# A minibinder against endoribonuclease YbeY

The starting design is a 63-residue minibinder that lays its second strand alongside an exposed strand of its target, the bacterial endoribonuclease YbeY. Its helices rest on the neighbouring surface.

Target sequence: MRAGGSSGAARPARSGRSRKPRLALHLQVVSRAAPAPAFVQVRRWARTALKGPAEITVRLVGAAEARILNRRYRGRDYAANVLSFPYARRRGLLQGDIVLCAPVIAREALVQGKTVEAHLAHLTVHALLHLQGYDHLRQRDAARMEALEKKLLAKLGYPDPYDASG

Starting design: MKTYKIEYKGQTFYIETDSDDVQPTFIAYLRSPRPPNKFVLDDDDDIDPSEMSIEYVGEDDDE

Co-folded model of the target and the binder:
Amino acid sequence: MRAGGSSGAARPARSGRSRKPRLALHLQVVSRAAPAPAFVQVRRWARTALKGPAEITVRLVGAAEARILNRRYRGRDYAANVLSFPYARRRGLLQGDIVLCAPVIAREALVQGKTVEAHLAHLTVHALLHLQGYDHLRQRDAARMEALEKKLLAKLGYPDPYDASG
Amino acid sequence: MKTYKIEYKGQTFYIETDSDDVQPTFIAYLRSPRPPNKFVLDDDDDIDPSEMSIEYVGEDDDE
């Protein structure tokens, strides 16, 4: 008797041909001063911005920790809105940490007329591009990176982060 | 991958892992030499597993 097993049910192959790269995402919430994004939102942001397999930590902190990290690792004594820490790739696995300063980001969002969520999404995508090797030191490279950021944020349903009128 | 929520030392962590051994996986993650992890662990404190609250959150992966 030949097993024509229906137990080999078709794999769910809806949407695109390309398989999503593996993502191990970690989220650390230290600051309680502002609402943290939901884990699934951060995962959506990271999934959209990453091209290959990755292990990423996103840490949401207050100003004191952001300032200490910026001073210790960048030599600058202020709370940066975002810091990224790339680690060596292993067999194509991107590894890195992103530190987001909640109070600075909230203040920037208010001044720029953005929601905190949209600003968090932008800074997370921005940091992920940096971890992947994008650079904005030269003006041509900055324009290319900004165009990519706009495209990725639009896929996520967020407005253009570089619209100066807000 | 499965997602777990961990409360430890007044901080909230979400981790994704395929491991069945969630607590040892989290401990190994905390001990990794990453600059932000130094704010989770005091230099002189050991990791105390009895202070961890671990909750399965779900599996959020369509891969």

Binder T12, Y14 and E16 pair through their backbones with target V29, L27 and L25, while binder P35, P36 and F39 cover a largely nonpolar patch. All structures and binding outcomes here are computational predictions, with nothing measured.

## Step 1: M to V at position 1, Y to M at position 14

Binder M1 lies against target R22 and A24, and Y14 against target L27 and F39. With both swaps, the design is expected to be a weaker binder than the start. No reliable pose emerges, so contacts cannot explain the loss or assign it to either swap.

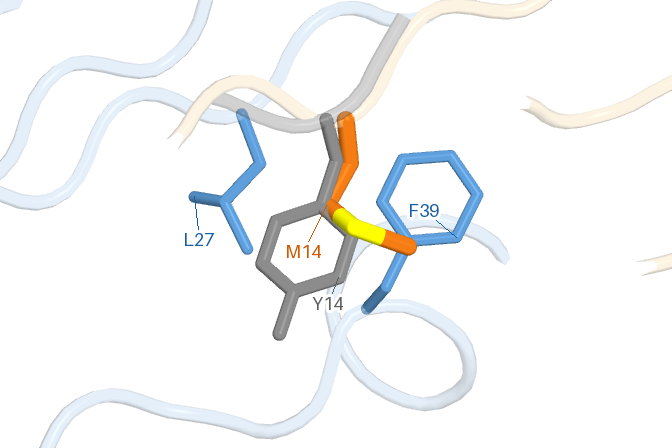
Y to M at position 14 near target L27 and F39, with the old side chain gray, the new one orange and target residues blue. In every panel, a dashed line is a polar contact in that particular model; the discussion ignores those that don't recur across predictions.

## Step 2: Y to H at position 29, S to T at position 53

Y29, on the binder's first helix, touches target H26 and T57 and hydrogen-bonds to Q28 and T57. Binder S53, on the third strand, has no lasting target contact. The result is a better predicted binder and becomes the running best.

H29 keeps the H26 contact and the T57 bond, and binder I15 now meets H26 too, although binder R34 loses its bond to T57. With T53 still off the interface, the smaller ring at 29 is a plausible cause, but neither swap is tested alone.

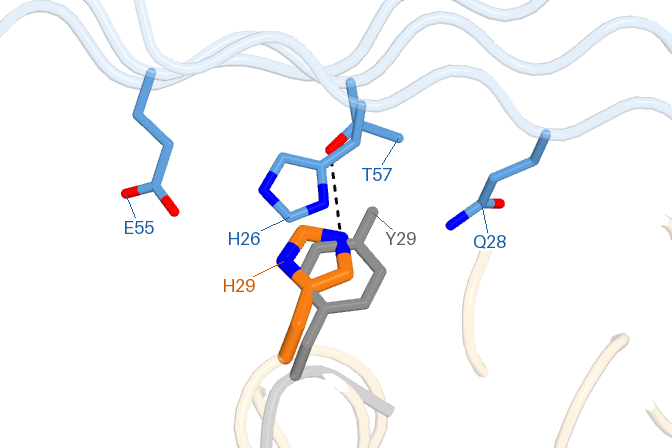
Y to H at position 29, with target H26, Q28, E55 and T57.

## Step 3: F to D at position 13

F13, in the binder's pairing strand, leans on target Q28. Aspartate here makes a far poorer predicted binder than the running best. D13 still reaches Q28, but binder E16 loses its packing against target L25. Aspartate is a poor strand former and costly to bury, so it may unsettle the pairing.

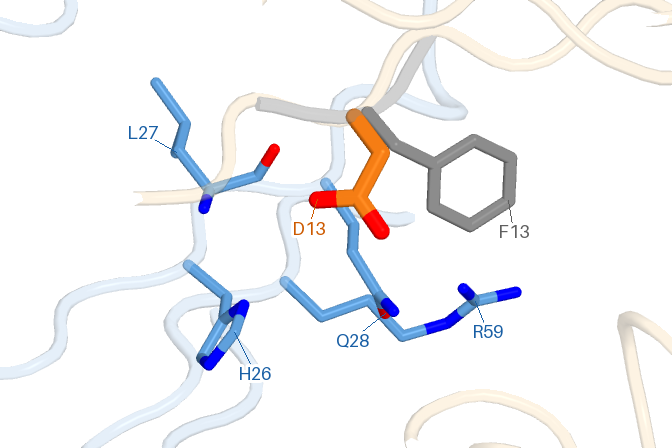
F to D at position 13, with target H26, L27, Q28 and R59.

## Step 4: P to I at position 35, N to H at position 37

In the binder's second helix, P35 nestles among target Y73, F85 and Y87, while N37 only grazes target Q28. Predicted binding is about the same, and neither swap is kept.

I35 touches Y73 and F85 and makes a backbone hydrogen bond to Y87, and H37 bonds to Q28. Elsewhere hydrogen bonds come and go, and binder P36 leaves target F85. The gains and losses may cancel.

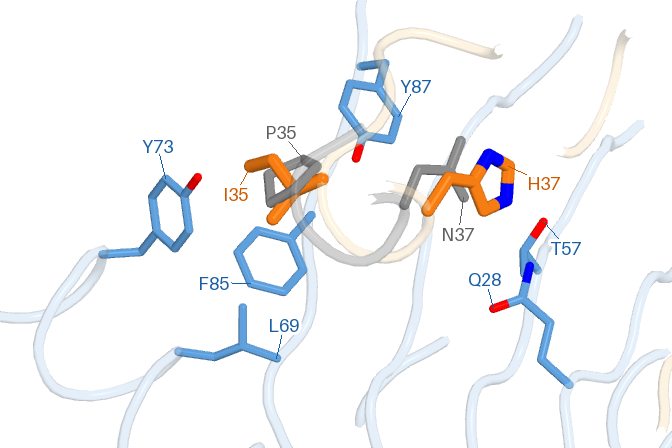
P to I at position 35 and N to H at position 37, with target Q28, Y73, F85 and Y87.

## Step 5: M to F at position 1

In the running best, the binder's terminal M1 lies along target R22, L23 and A24. The phenylalanine version is expected to be a weaker binder. F1 touches the same residues, so the contacts do not explain the drop. A rigid ring may simply fit less well than a flexible chain.

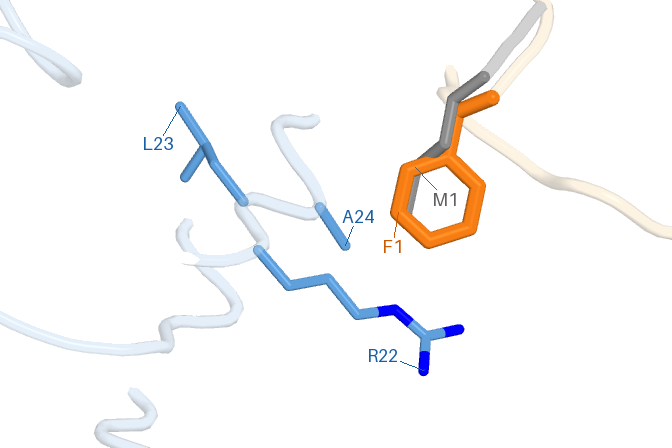
M to F at position 1, with target R22, L23 and A24.

## Step 6: M to V at position 1

Valine now replaces that same methionine beside target R22, L23 and A24, with no accompanying swap. This is a much poorer predicted binder. V1 only brushes target L23 and R43, and new salt bridges from binder D60 and D62 to target R47 do not compensate. Short, branched valine probably lacks methionine's reach.

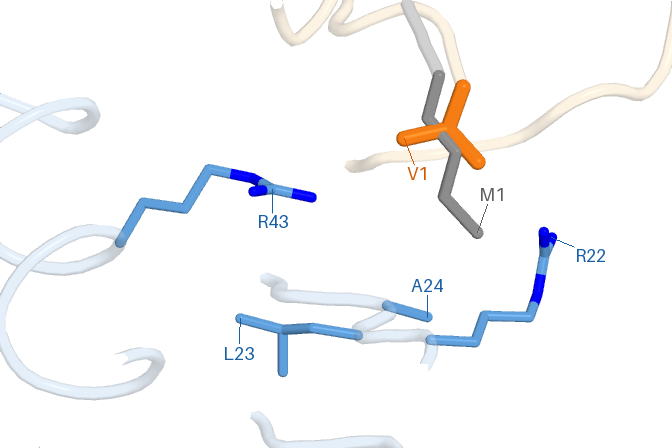
M to V at position 1, with target R22, L23, A24 and R43.

## Step 7: R to L at position 34

From a binder loop, R34 forms salt bridges with target E55 and D97 and rests against Y87. With leucine, the design is expected to be a weaker binder. L34 keeps only the Y87 contact, and binder Q11 loses its bond to target R59. The likely cost is leaving an acidic patch without a positive partner.

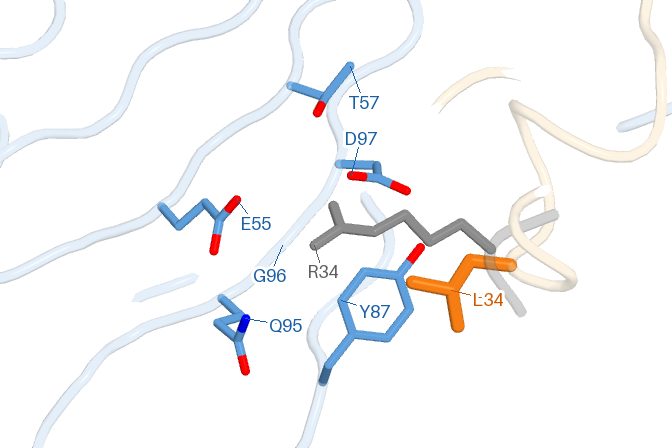
R to L at position 34, with target E55, T57, Y87 and D97.

## Step 8: E to L at position 16

Binder E16 pairs with target L25, lies against target F39 and R43, and forms a salt bridge with R43. The swap gives a poorer predicted binder.

L16 retains the backbone pairing and packing and adds target L23. However, the salt bridge and a further hydrogen bond to the L25 backbone disappear, and binder M1 slips off target R22 and A24. Extra nonpolar contact apparently cannot replace those polar links.

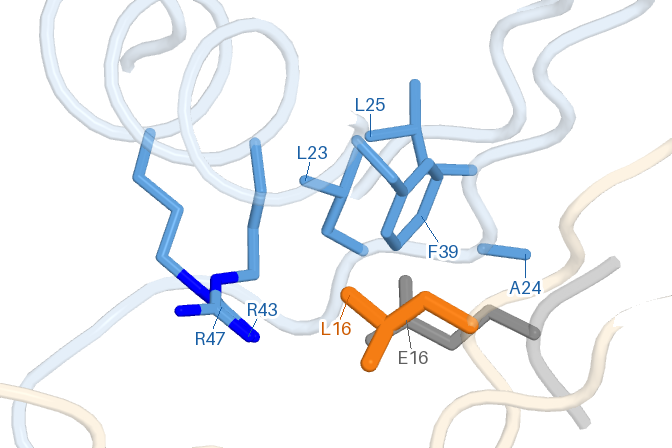
E to L at position 16, with target L23, L25, F39 and R43.

## Step 9: P to I at position 36

P36, in the binder's second helix, touches target F85, D97 and V99. The isoleucine design is expected to be a stronger binder, and it takes over as the running best.

I36 sits against target T57, R59 and D97. Binder R34 regains its bond to T57 and binder D62 forms a salt bridge with target R43, though binder K38 comes near the like-charged target R72. The larger side chain may fit this stretch of target sheet more closely.

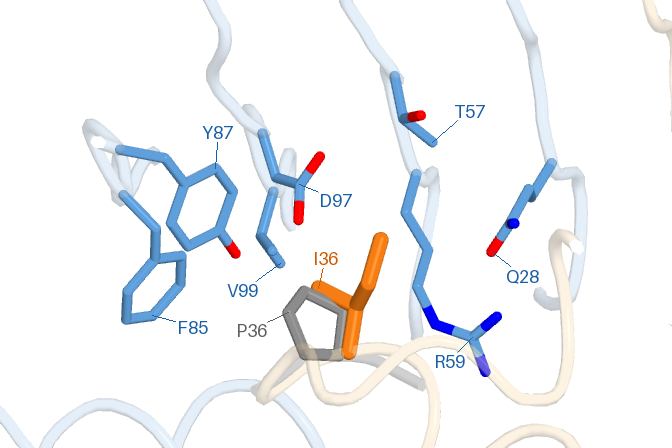
P to I at position 36, with target T57, R59, F85, D97 and V99.

## Step 10: T to V at position 25

T25, in the binder's first helix, makes no sustained contact with the target. Valine yields a better predicted binder and is carried forward.

V25 also stays off the target, but binder H29 now touches target T57 and bonds to Q28, and binder E16 gains a backbone hydrogen bond to target H26. The effect is presumably indirect, with a methyl in place of a hydroxyl helping the helix settle within the binder.

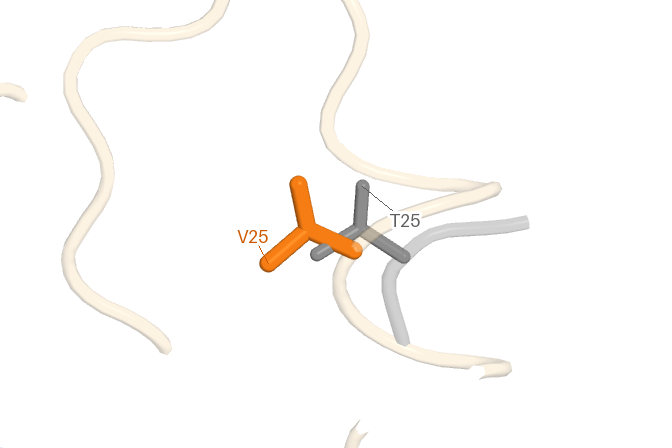
T to V at position 25, with no target residue near enough to draw.

## Step 11: Q to K at position 11

Q11, in the binder's pairing strand, touches target V30 and hydrogen-bonds to R59. Against the running best, the lysine variant is a poorer predicted binder. K11 keeps V30 but loses the R59 bond, and the contacts gained in step 10 vanish. Lysine cannot accept a hydrogen bond from arginine, and their charges probably repel.

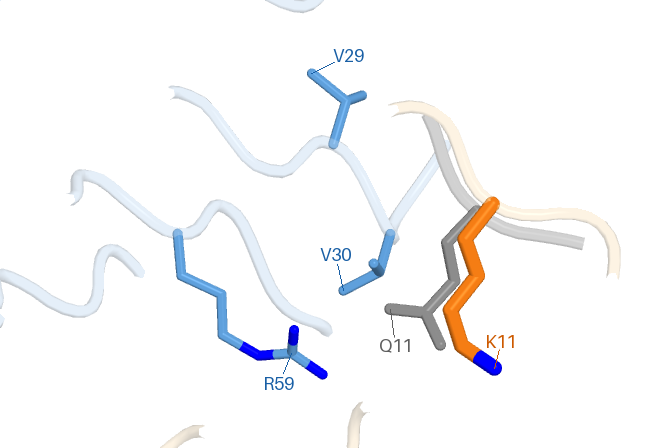
Q to K at position 11, with target V29, V30 and R59.

## Step 12: F to G at position 39

Binder F39 rests on a target helix at E65, I68 and L69. Removing the side chain leaves predicted binding roughly unchanged, and the running best keeps phenylalanine. G39 gives up those contacts and makes a backbone hydrogen bond to target R59. Either the ring contributes little or the new bond offsets its loss.

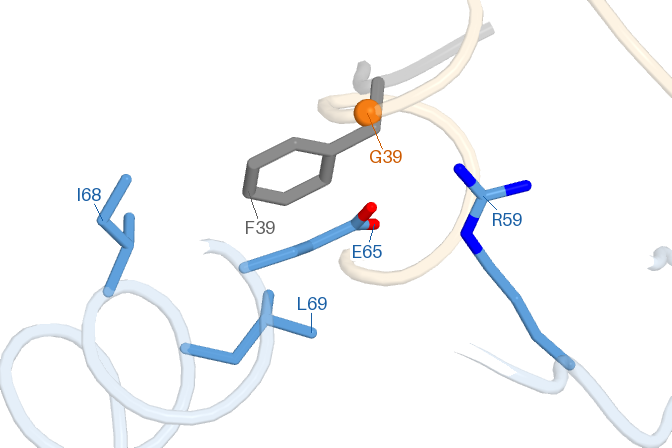
F to G at position 39, with target R59, E65, I68 and L69.

## Step 13: Y to D at position 14, P to T at position 35

Binder Y14 covers target L27 and F39, and P35 meets target Y73, F85 and Y87. The combined design is expected to be a far weaker binder.

D14 keeps its backbone pairing and the target F39 contact but no longer covers L27. T35 makes the contacts that I35 makes in step 4. That points toward a charge on a nonpolar patch as the problem, though the swaps are not separated.

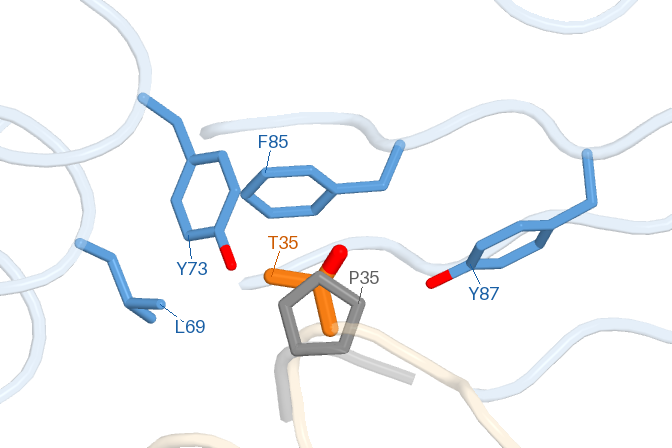
P to T at position 35, with target L69, Y73, F85 and Y87.

## Step 14: Y to F at position 14

This swap removes the hydroxyl from the binder ring lying over target L27 and F39. The design is a comparable predicted binder, so tyrosine stays. F14 makes the same contacts, suggesting that the hydroxyl is dispensable.

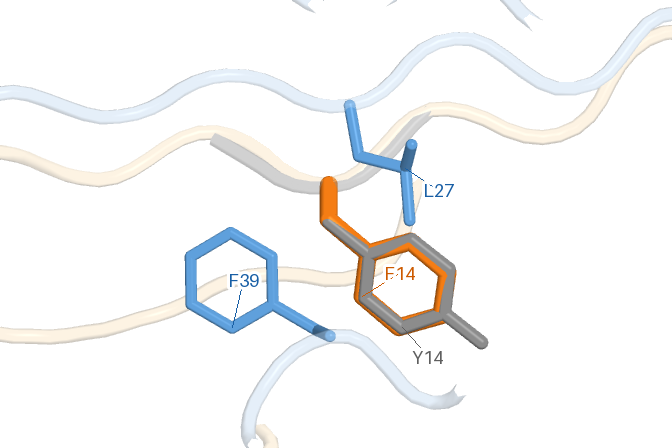
Y to F at position 14, with target L27 and F39.

## Step 15: D to E at position 61

D61, in the binder's acidic tail, has only a glancing contact with target R43. Expected binding holds about level, and the swap is not adopted. E61 finds no regular partner on the target, as might be expected of a loose tail whose charge is unchanged.

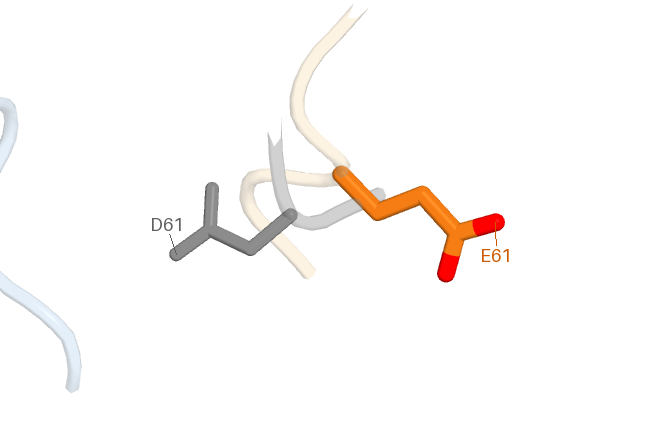
D to E at position 61, with the old binder laid onto the new pose and no target residue near enough to draw.

## Step 16: Y to L at position 14

Leucine replaces the binder's aromatic ring over target L27 and F39. A poorer predicted binder results. L14 still touches both residues, but the hydrogen bonds from binder E16, H29 and R34 to target H26, Q28 and T57 respectively are lost, with H29 bonding to T57 instead. Since phenylalanine is tolerated, a broad, flat ring probably seats the strand better.

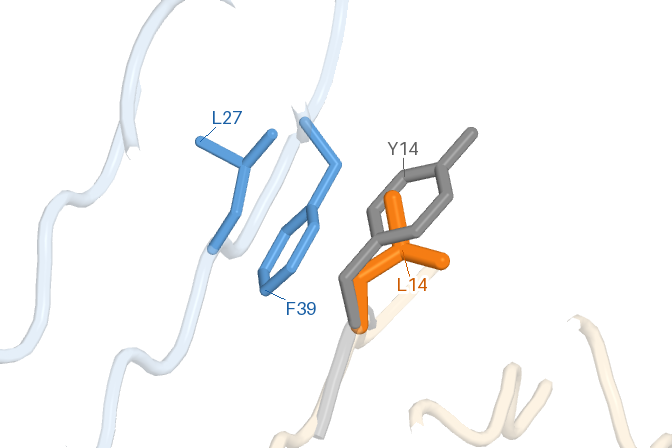
Y to L at position 14, with target L27 and F39.

## Step 17: M to W at position 1, N to S at position 37

In the running best, binder M1 touches target A24 and binder N37 hydrogen-bonds to target Q28. Together the swaps make a much poorer predicted binder. W1 reaches target R22 and A24, but S37 loses hold of the target and binder I36 leaves target T57. Bulk at the terminus, the lost bond or both could be responsible.

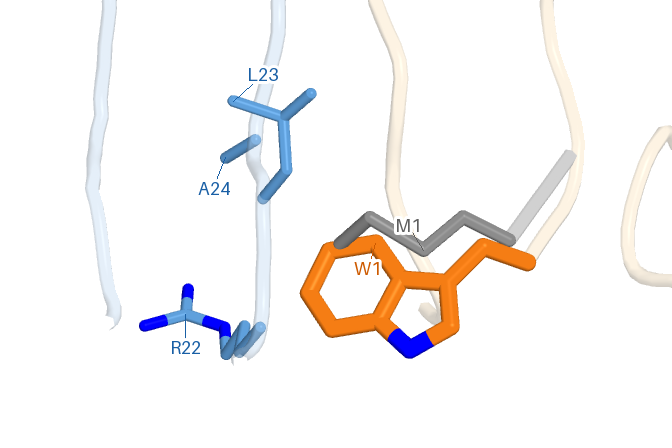
M to W at position 1, with target R22, L23 and A24.

## The resulting design

The best design overall carries Y to H at position 29, S to T at position 53, P to I at position 36 and T to V at position 25. It is expected to be a far stronger binder than the start, and its interface is modelled with confidence.

Final design: MKTYKIEYKGQTFYIETDSDDVQPVFIAHLRSPRPINKFVLDDDDDIDPSEMTIEYVGEDDDE

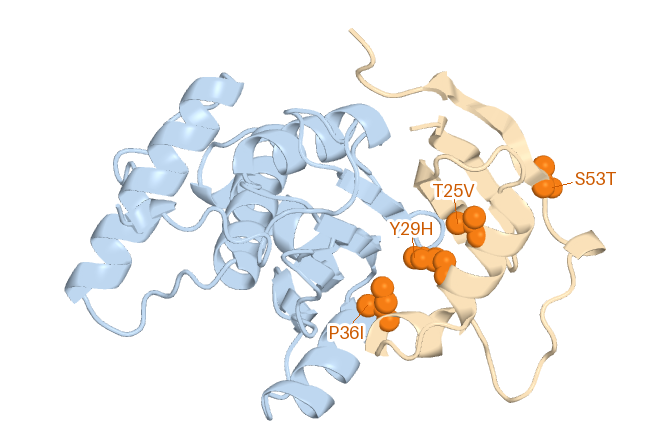
The whole final complex, with the target pale blue, the binder pale orange and side chains that differ from the start as orange spheres.

## What YbeY wants from a binder

The predictions favor a strand paired with target L25, L27 and V29. Along that binder strand, they favor glutamine at 11 to bond with target R59, phenylalanine over aspartate at 13, an aromatic ring at 14 over target L27 and F39, and glutamate at 16 facing target R43.

Elsewhere on the binder, they favor flexible methionine at 1, arginine at 34 beside target D97, isoleucine at 36 against the target sheet, and valine at 25 behind the interface. Histidine at 29 appears to suit target H26, Q28 and T57, though it is only tested alongside another swap. Binder positions 35, 39 and 61 seem to allow some variation.

The predictions argue against aspartate in the middle of the pairing strand, lysine facing target R59, valine or a large ring at binder position 1, and leucine in place of either the ring at 14 or the salt-bridging residues at 16 and 34.